The binder covers a patch of ApaG, a Co2+/Mg2+ efflux protein from Flavobacteriales, where strands bearing aromatic, polar and charged side chains run beside a partly hydrophobic loop. The binder is an antibody Fv. Its residues are marked VH or VL, unmarked residues belong to the target, and numbering is sequential along each chain. All structures and outcomes here are computed, so effects on binding are plausible estimates rather than measurements.

Target sequence: MVTRITSGIKISVETQYKGRFVSSDGPLWVFHYHVTITNQGDRAVKLLRRQWNIWDSGAAPTEVEGDGVIGLQPEMSPGESHSYQSGCHLRSGIGYMRGAYRMRDLVTGNFFEVAIPLFQLIAPQRMN

Starting design: VH: QVQLQQPGSELVRPGASVKLSCKASGYSLFELTVHWVKQRPGQGLEWIGNIILVDGETNYNEKFKRKATLTVDTSSNTAYMELSSLTSEDSAVYFCTVTELYYWGQGTSVTVSS VL: DVVMTQTPLSLPVSLGDQASISCRSSQSLVKKNEKASLHWYLQKPGQSPKLLIYKASNRQSGVPDRFSGSGSGTDFTLKISRVEAEDLGVYFCSQSLKSPYTFGGGTKLEIK

Backbone model:
Amino acid sequence: MVTRITSGIKISVETQYKGRFVSSDGPLWVFHYHVTITNQGDRAVKLLRRQWNIWDSGAAPTEVEGDGVIGLQPEMSPGESHSYQSGCHLRSGIGYMRGAYRMRDLVTGNFFEVAIPLFQLIAPQRMN
Amino acid sequence: QVQLQQPGSELVRPGASVKLSCKASGYSLFELTVHWVKQRPGQGLEWIGNIILVDGETNYNEKFKRKATLTVDTSSNTAYMELSSLTSEDSAVYFCTVTELYYWGQGTSVTVSS
Amino acid sequence: DVVMTQTPLSLPVSLGDQASISCRSSQSLVKKNEKASLHWYLQKPGQSPKLLIYKASNRQSGVPDRFSGSGSGTDFTLKISRVEAEDLGVYFCSQSLKSPYTFGGGTKLEIK
């Protein structure tokens, strides 16, 4: 589990290797990741957009960007958390993800970014 | 926003099988869990099961384990549900929906007619 | 399975009235430090359900602020402060905490 705090917003990420799967384009290494977002600040916030950078030792880097997380733009009052799970597959057993969320302070109306800590995606067999 | 495309209707005979499609777009690969939900006319909603597009992992409502088979084609970002041994009780609208049932396709109306 | 009980089954109103719909779960839907995994939908005739409220009280993008959700544990409420004609239809709740996911039986909001 990796954790980072930006502007009072704590991001924690846990990963799970799910296995290697065969696709029409060759093998894919599948990972699930579980993100927990905790508002440790004193003002309500809303998650607006996500941006991911994905590095894969067996492919070109990928950028993913869009509104919300898993189709939602959650609001979090002080002390509240929001968690979700998603997946990633690599063309190799080795890579990492990192990124940012774009947030809105619901009291001031200001936008700010919250960093997503870098987390590794390494299949157990590839660690040897 | 995620978009889910389903065919509008299917007319099938009793005892046959049908394979319904749900094509997802507007989201990057590996972020979706697709659920299937049944609605008969004048009745409530029933969760059939789900499939995670990135790895094909499935979970079924026990009520539907012998009726429905969920699959995915990750290259086309399309989920499928096959309904077997069709009876008149299988005549319904079948929705696909994603994540924790947040976005819904328009549904496929399946009519089982002798 | 978690049983979801909605009341009322039918809710006749006049335009401009406040409406209130109840959903009760047979098991607690509480998650530590998170809002409950309870969601509200509107289904108009011939259409798919559309998400109104997710995780008890979060209003989905594009949903008017006359819709609000509240509650925790086993008791949840959807309120409409001033009913408009576009609000007519069948409202459902759902839970997504425990498999199988389950739905309330629906509440038909209709004109007196």

At the outset, VH reaches R50, the I70–L72 loop and strand residues such as F21, V30 and H89. VL lies along L72–E75 and E80–S83. Each step alters the current lead, initially the starting design, and is compared with it.

## Step 1: VH E31F

VH E31F ranks about the same. The glutamate in CDR-H1 forms a salt bridge with R50, whereas phenylalanine rests against G87, C88 and H89. The new packing may offset the lost charge pair. The change is not kept.

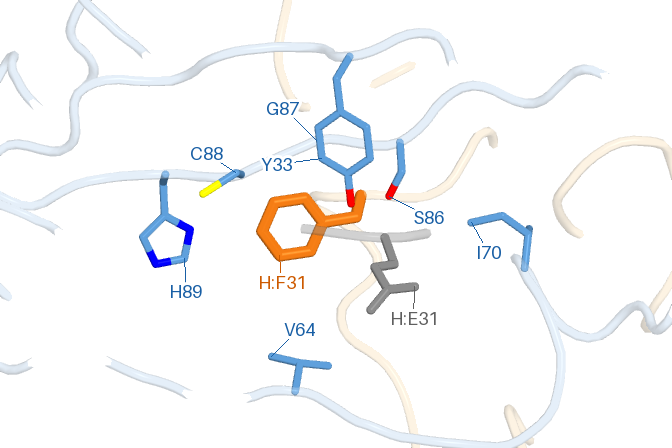
VH E31F near target G87, C88 and H89, with the old side chain gray, the new one orange and target residues blue. These views use one predicted model apiece and draw its polar contacts as dashes; the discussion ignores those that don't recur across predictions.

## Step 2: VH Y27F and D55Y

Together, VH Y27F and D55Y rank worse, and the variant cannot be placed reliably. In the current lead, VH Y27 in CDR-H1 hydrogen-bonds to R50 and the G71 backbone, while VH D55 in CDR-H2 touches F21. Removing the tyrosine hydroxyl or adding bulk in CDR-H2 could be responsible. Both are discarded.

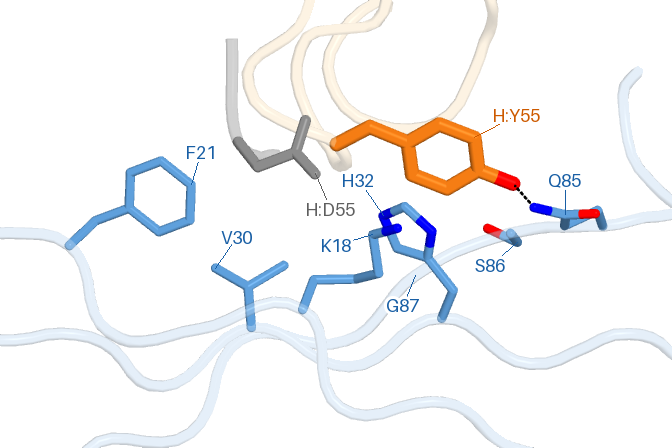
VH D55Y with target K18, F21, V30 and H32.

## Step 3: VH G56R and Y103W

The pair VH G56R and Y103W ranks better and becomes the current lead. In CDR-H3, tyrosine contacts G71 and bonds to its backbone; the broader tryptophan covers G71 and L72 and bonds to the I70 backbone. VH position 56 has no consistent contact before or after.

The binder also shifts, bringing VH F30 to V30 and H32 and breaking the salt bridge from VH E57 to K18. Neither change can be credited alone.

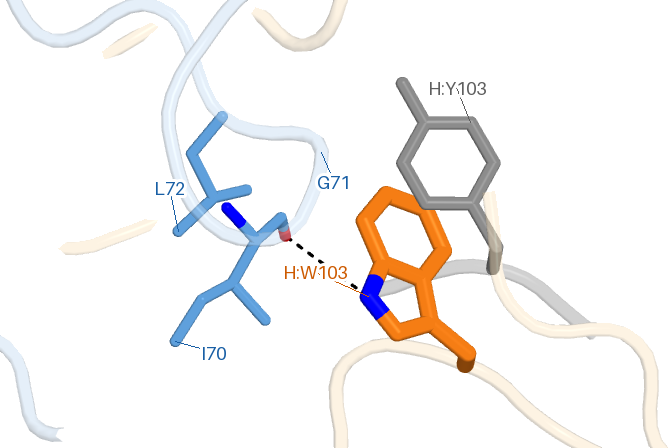
VH Y103W beside target I70, G71 and L72.

## Step 4: VH F30S and D55G

With VH F30S and D55G, predicted binding is weaker. VH F30 in CDR-H1 sits against the hydrophobic F21, L28 and V30, but serine reaches only H89. Glycine gives up the salt bridge that VH D55 makes with K18 in the current lead. Either loss could matter, and both changes are dropped.

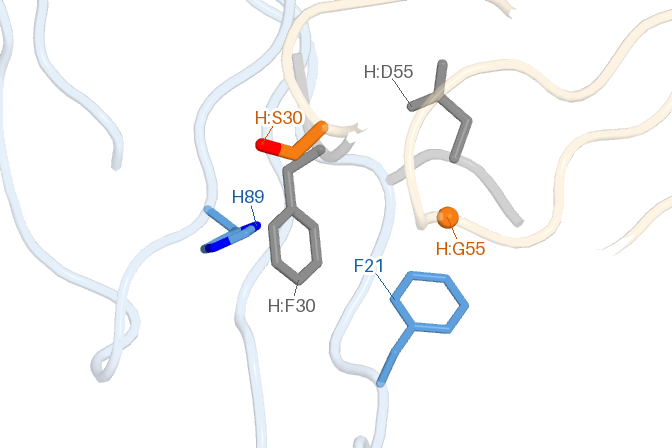
VH F30S and D55G near target F21 and H89, with the old binder laid onto the new pose.

## Step 5: VH V54I

VH V54I leaves the ranking essentially unchanged. This CDR-H2 valine touches K18, F21 and H32, and the longer isoleucine meets V30, H32 and G87. The site seems to accept either branched hydrophobic residue. Valine stays.

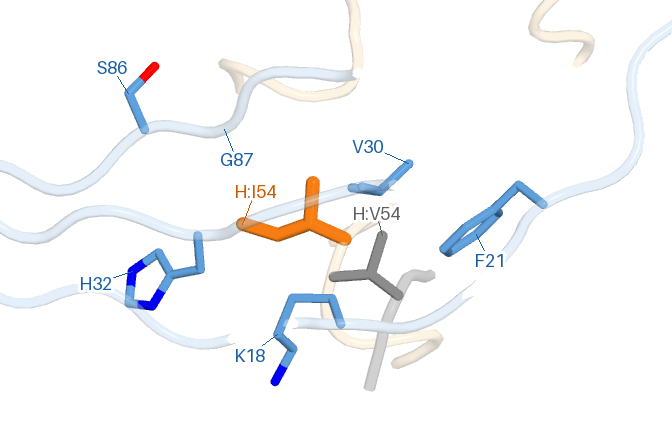
VH V54I among target K18, F21, V30, H32 and G87.

## Step 6: VH F30L and VL K35D

Combining VH F30L with VL K35D gives a design that ranks worse. Leucine keeps V30 and meets H89, but loses F21 and L28. In CDR-L1, aspartate forfeits the lysine's salt bridge with E80 and its bond to the E75 backbone. An acid plausibly suits this acidic region poorly, though the two effects cannot be separated. Neither change is retained.

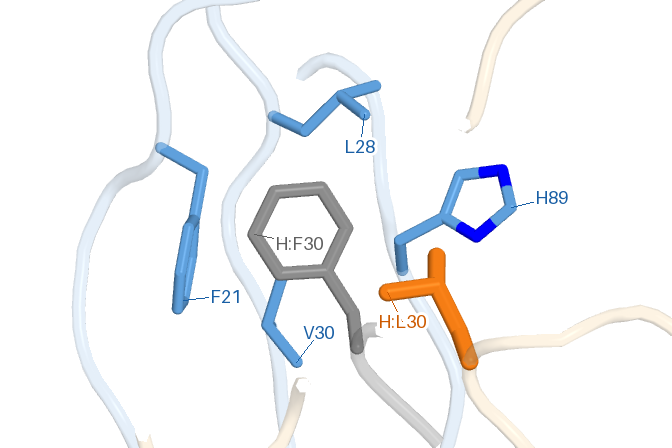
VH F30L with target F21, L28, V30 and H89.

## Step 7: VH V54T and VL Y54N

VH V54T with VL Y54N ranks far worse, and no dependable binding arrangement emerges. Threonine adds polarity where valine meets K18, F21 and H32. Asparagine removes a framework ring that lies against L72 and P74, from a tyrosine that also bonds to the Q73 backbone. Lost hydrophobic contact at either site is a possible cause. The current lead stands.

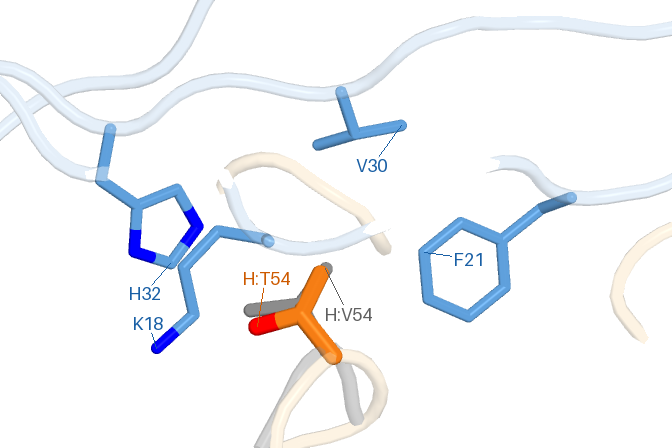
VH V54T near target K18, F21, V30 and H32.

## Step 8: VL N58H

VL N58H is predicted to bind more weakly. The CDR-L2 asparagine hydrogen-bonds to the E75 backbone, while histidine leans on E75 and bonds to E80. Farther away, VH F30 loses its bond to H32 and VH W103 leaves L72, so the larger ring may disturb the overall fit. Asparagine remains.

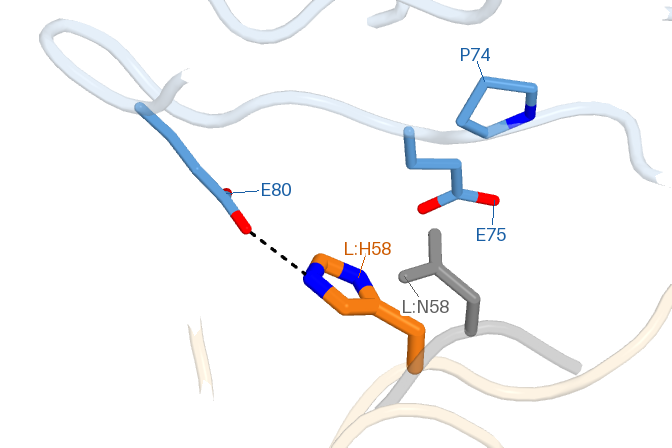
VL N58H beside target P74, E75 and E80.

## Step 9: VH W103L

On its own, VH W103L ranks worse and is set aside. Tryptophan bonds to the I70 backbone and covers G71 and L72, whereas leucine makes no lasting contact. Hydrophobicity alone seems insufficient: leucine lacks both a broad ring and a side-chain hydrogen-bond donor.

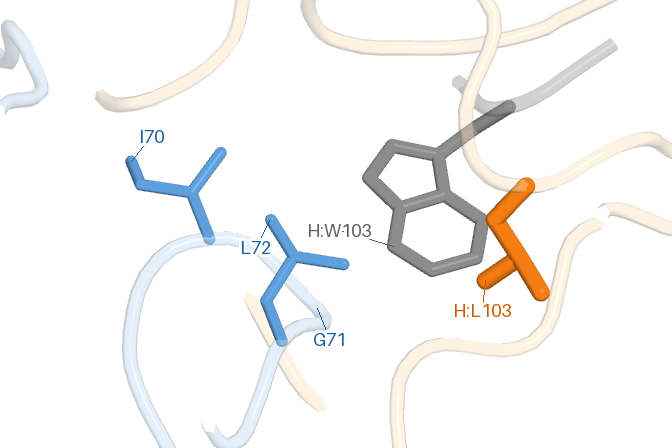
VH W103L with target I70, G71 and L72.

## Step 10: VL K55R

Tighter binding is predicted for VL K55R, which becomes the current lead. The CDR-L2 lysine touches H82 and bonds to the S83 backbone, yet arginine only grazes these residues. VL Q60 also loses a bond to the G71 backbone. These contacts do not explain the gain.

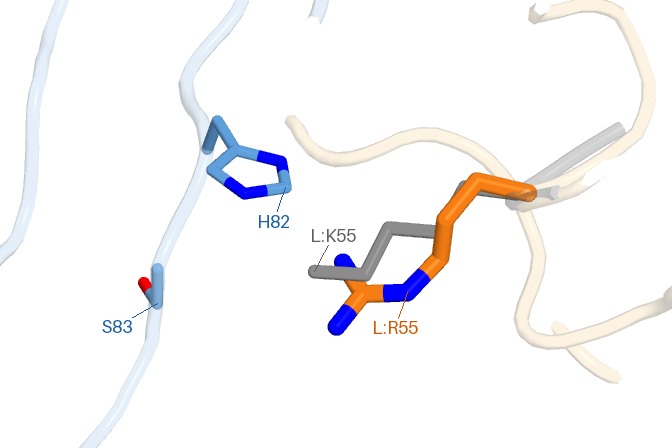
VL K55R next to target H82 and S83.

## Step 11: VH R56Q and VL E34L

The design carrying VH R56Q and VL E34L ranks far worse, with its placement uncertain. In the current lead, VH R56 touches F21, and VL E34 in CDR-L1 lies along S81 and H82, bonding to both the side chain and backbone of S83. Leucine's side chain cannot form such bonds, but the shorter, neutral glutamine may contribute too. Both changes are rejected.

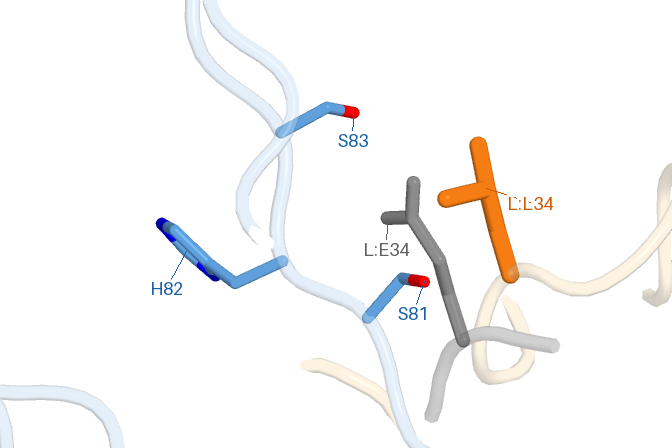
VL E34L along target S81, H82 and S83.

## Step 12: VH D55M

VH D55M ranks better and is carried forward. Aspartate's salt bridge with K18 gives way to methionine lying across H32, Q85 and S86, with its backbone bonded to H32. The binder shifts: VH F30 leaves V30, VH E31 regains its salt bridge with R50, and VH Y27 engages I70 and G71. The flexible, nonpolar side chain may fit these strands better, though the rearrangement could account for part of the gain.

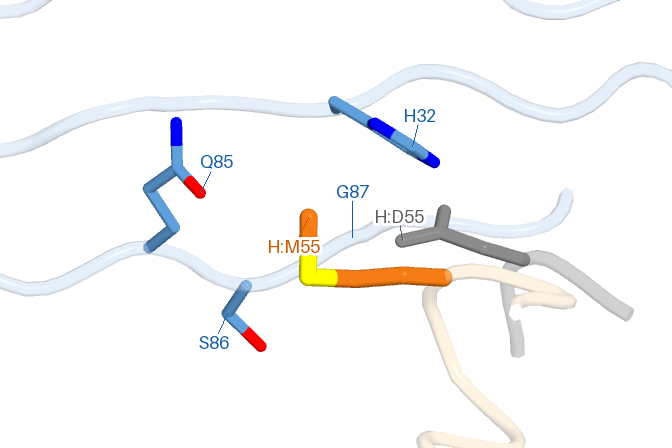
VH D55M near target H32, Q85, S86 and G87, with the old binder laid onto the new pose.

## Step 13: VH W103Y

Restoring tyrosine through VH W103Y makes no appreciable difference to the ranking. In this pose, both residues bond to the G71 backbone. Given the leucine result, an aromatic hydrogen-bond donor seems to be what suits the site. Tryptophan stays, though it shows no advantage here.

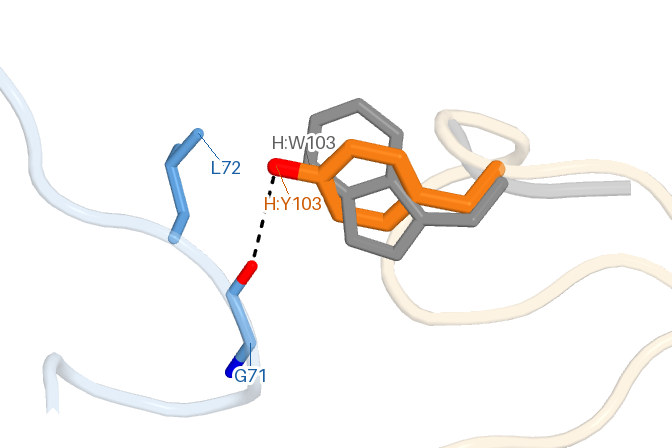
VH W103Y beside target G71 and L72.

## Step 14: VH F30N

VH F30N weakens predicted binding and is not adopted. Phenylalanine now rests against H89, a contact the small, polar asparagine does not sustain. VH Y27 also loses I70, suggesting that the ring helps position CDR-H1. This agrees with the paired serine and leucine variants.

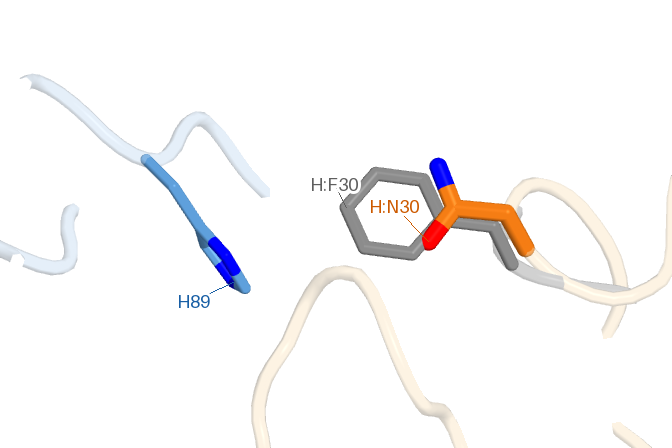
VH F30N near target H89.

## Step 15: VL K31I

VL K31I ranks far worse, leaving no reliable model of the complex. This CDR-L1 lysine has no persistent target contact, so the contacts offer no explanation. A branched hydrophobic residue might alter the loop that presents VL E34 and VL K35. Lysine is kept.

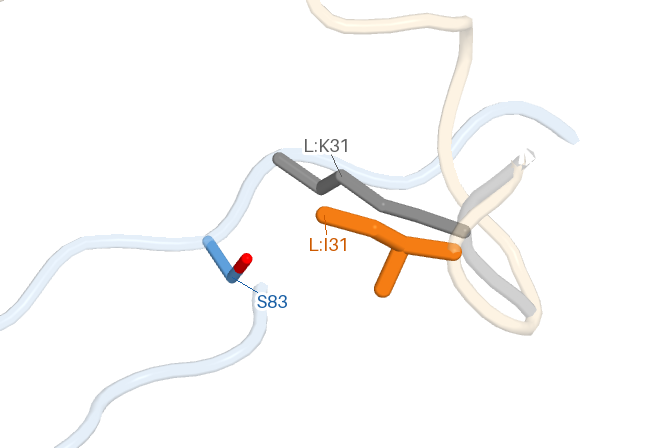
VL K31I near target S83, with the variant laid onto the earlier design's pose.

## The final design

The best design is the lead from step 12, carrying VH D55M, VH G56R, VH Y103W and VL K55R. It ranks far better than the start, and its interface is predicted with confidence.

Final design: VH: QVQLQQPGSELVRPGASVKLSCKASGYSLFELTVHWVKQRPGQGLEWIGNIILVMRETNYNEKFKRKATLTVDTSSNTAYMELSSLTSEDSAVYFCTVTELYWWGQGTSVTVSS VL: DVVMTQTPLSLPVSLGDQASISCRSSQSLVKKNEKASLHWYLQKPGQSPKLLIYRASNRQSGVPDRFSGSGSGTDFTLKISRVEAEDLGVYFCSQSLKSPYTFGGGTKLEIK

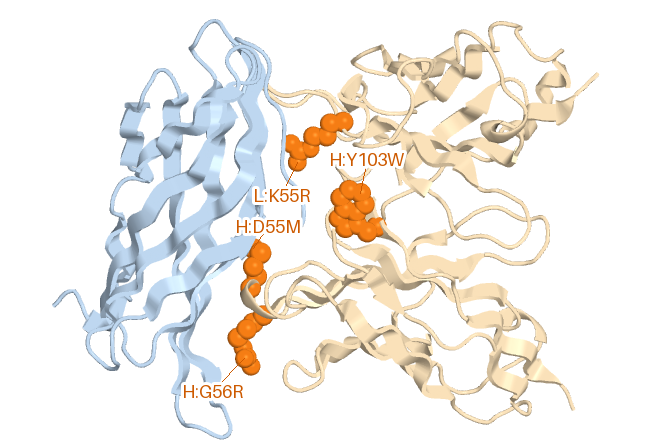
The whole final complex, with the target pale blue, the binder pale orange and side chains that differ from the start as orange spheres.

## What this target wants

At the I70–L72 loop, the predictions favor an aromatic hydrogen-bond donor, tryptophan or tyrosine, at VH 103. VH Y27, VH L32, VH T99, VH Y102 and VL Y54 also contact this loop in the final model, although none is tested alone.

On the strands, they favor phenylalanine at VH 30 against H89, valine or isoleucine at VH 54, and methionine over aspartate at VH 55. VH R56 ends up against F21, V30 and H89. The salt bridge from VH E31 to R50 appears replaceable, at least in the starting design.

Along E80–S83, the preferred design uses polar and charged partners: VL K35 for E80, VL E34 for S83, and VL R55, which in the final model bonds to H82 and the S83 backbone.

The predictions argue against asparagine at VH 30, leucine at VH 103, histidine at VL 58 and isoleucine at VL 31. Removing the charged side chains of VL E34 or VL K35, or the ring of VL Y54, also looks risky, though that evidence comes only from paired changes.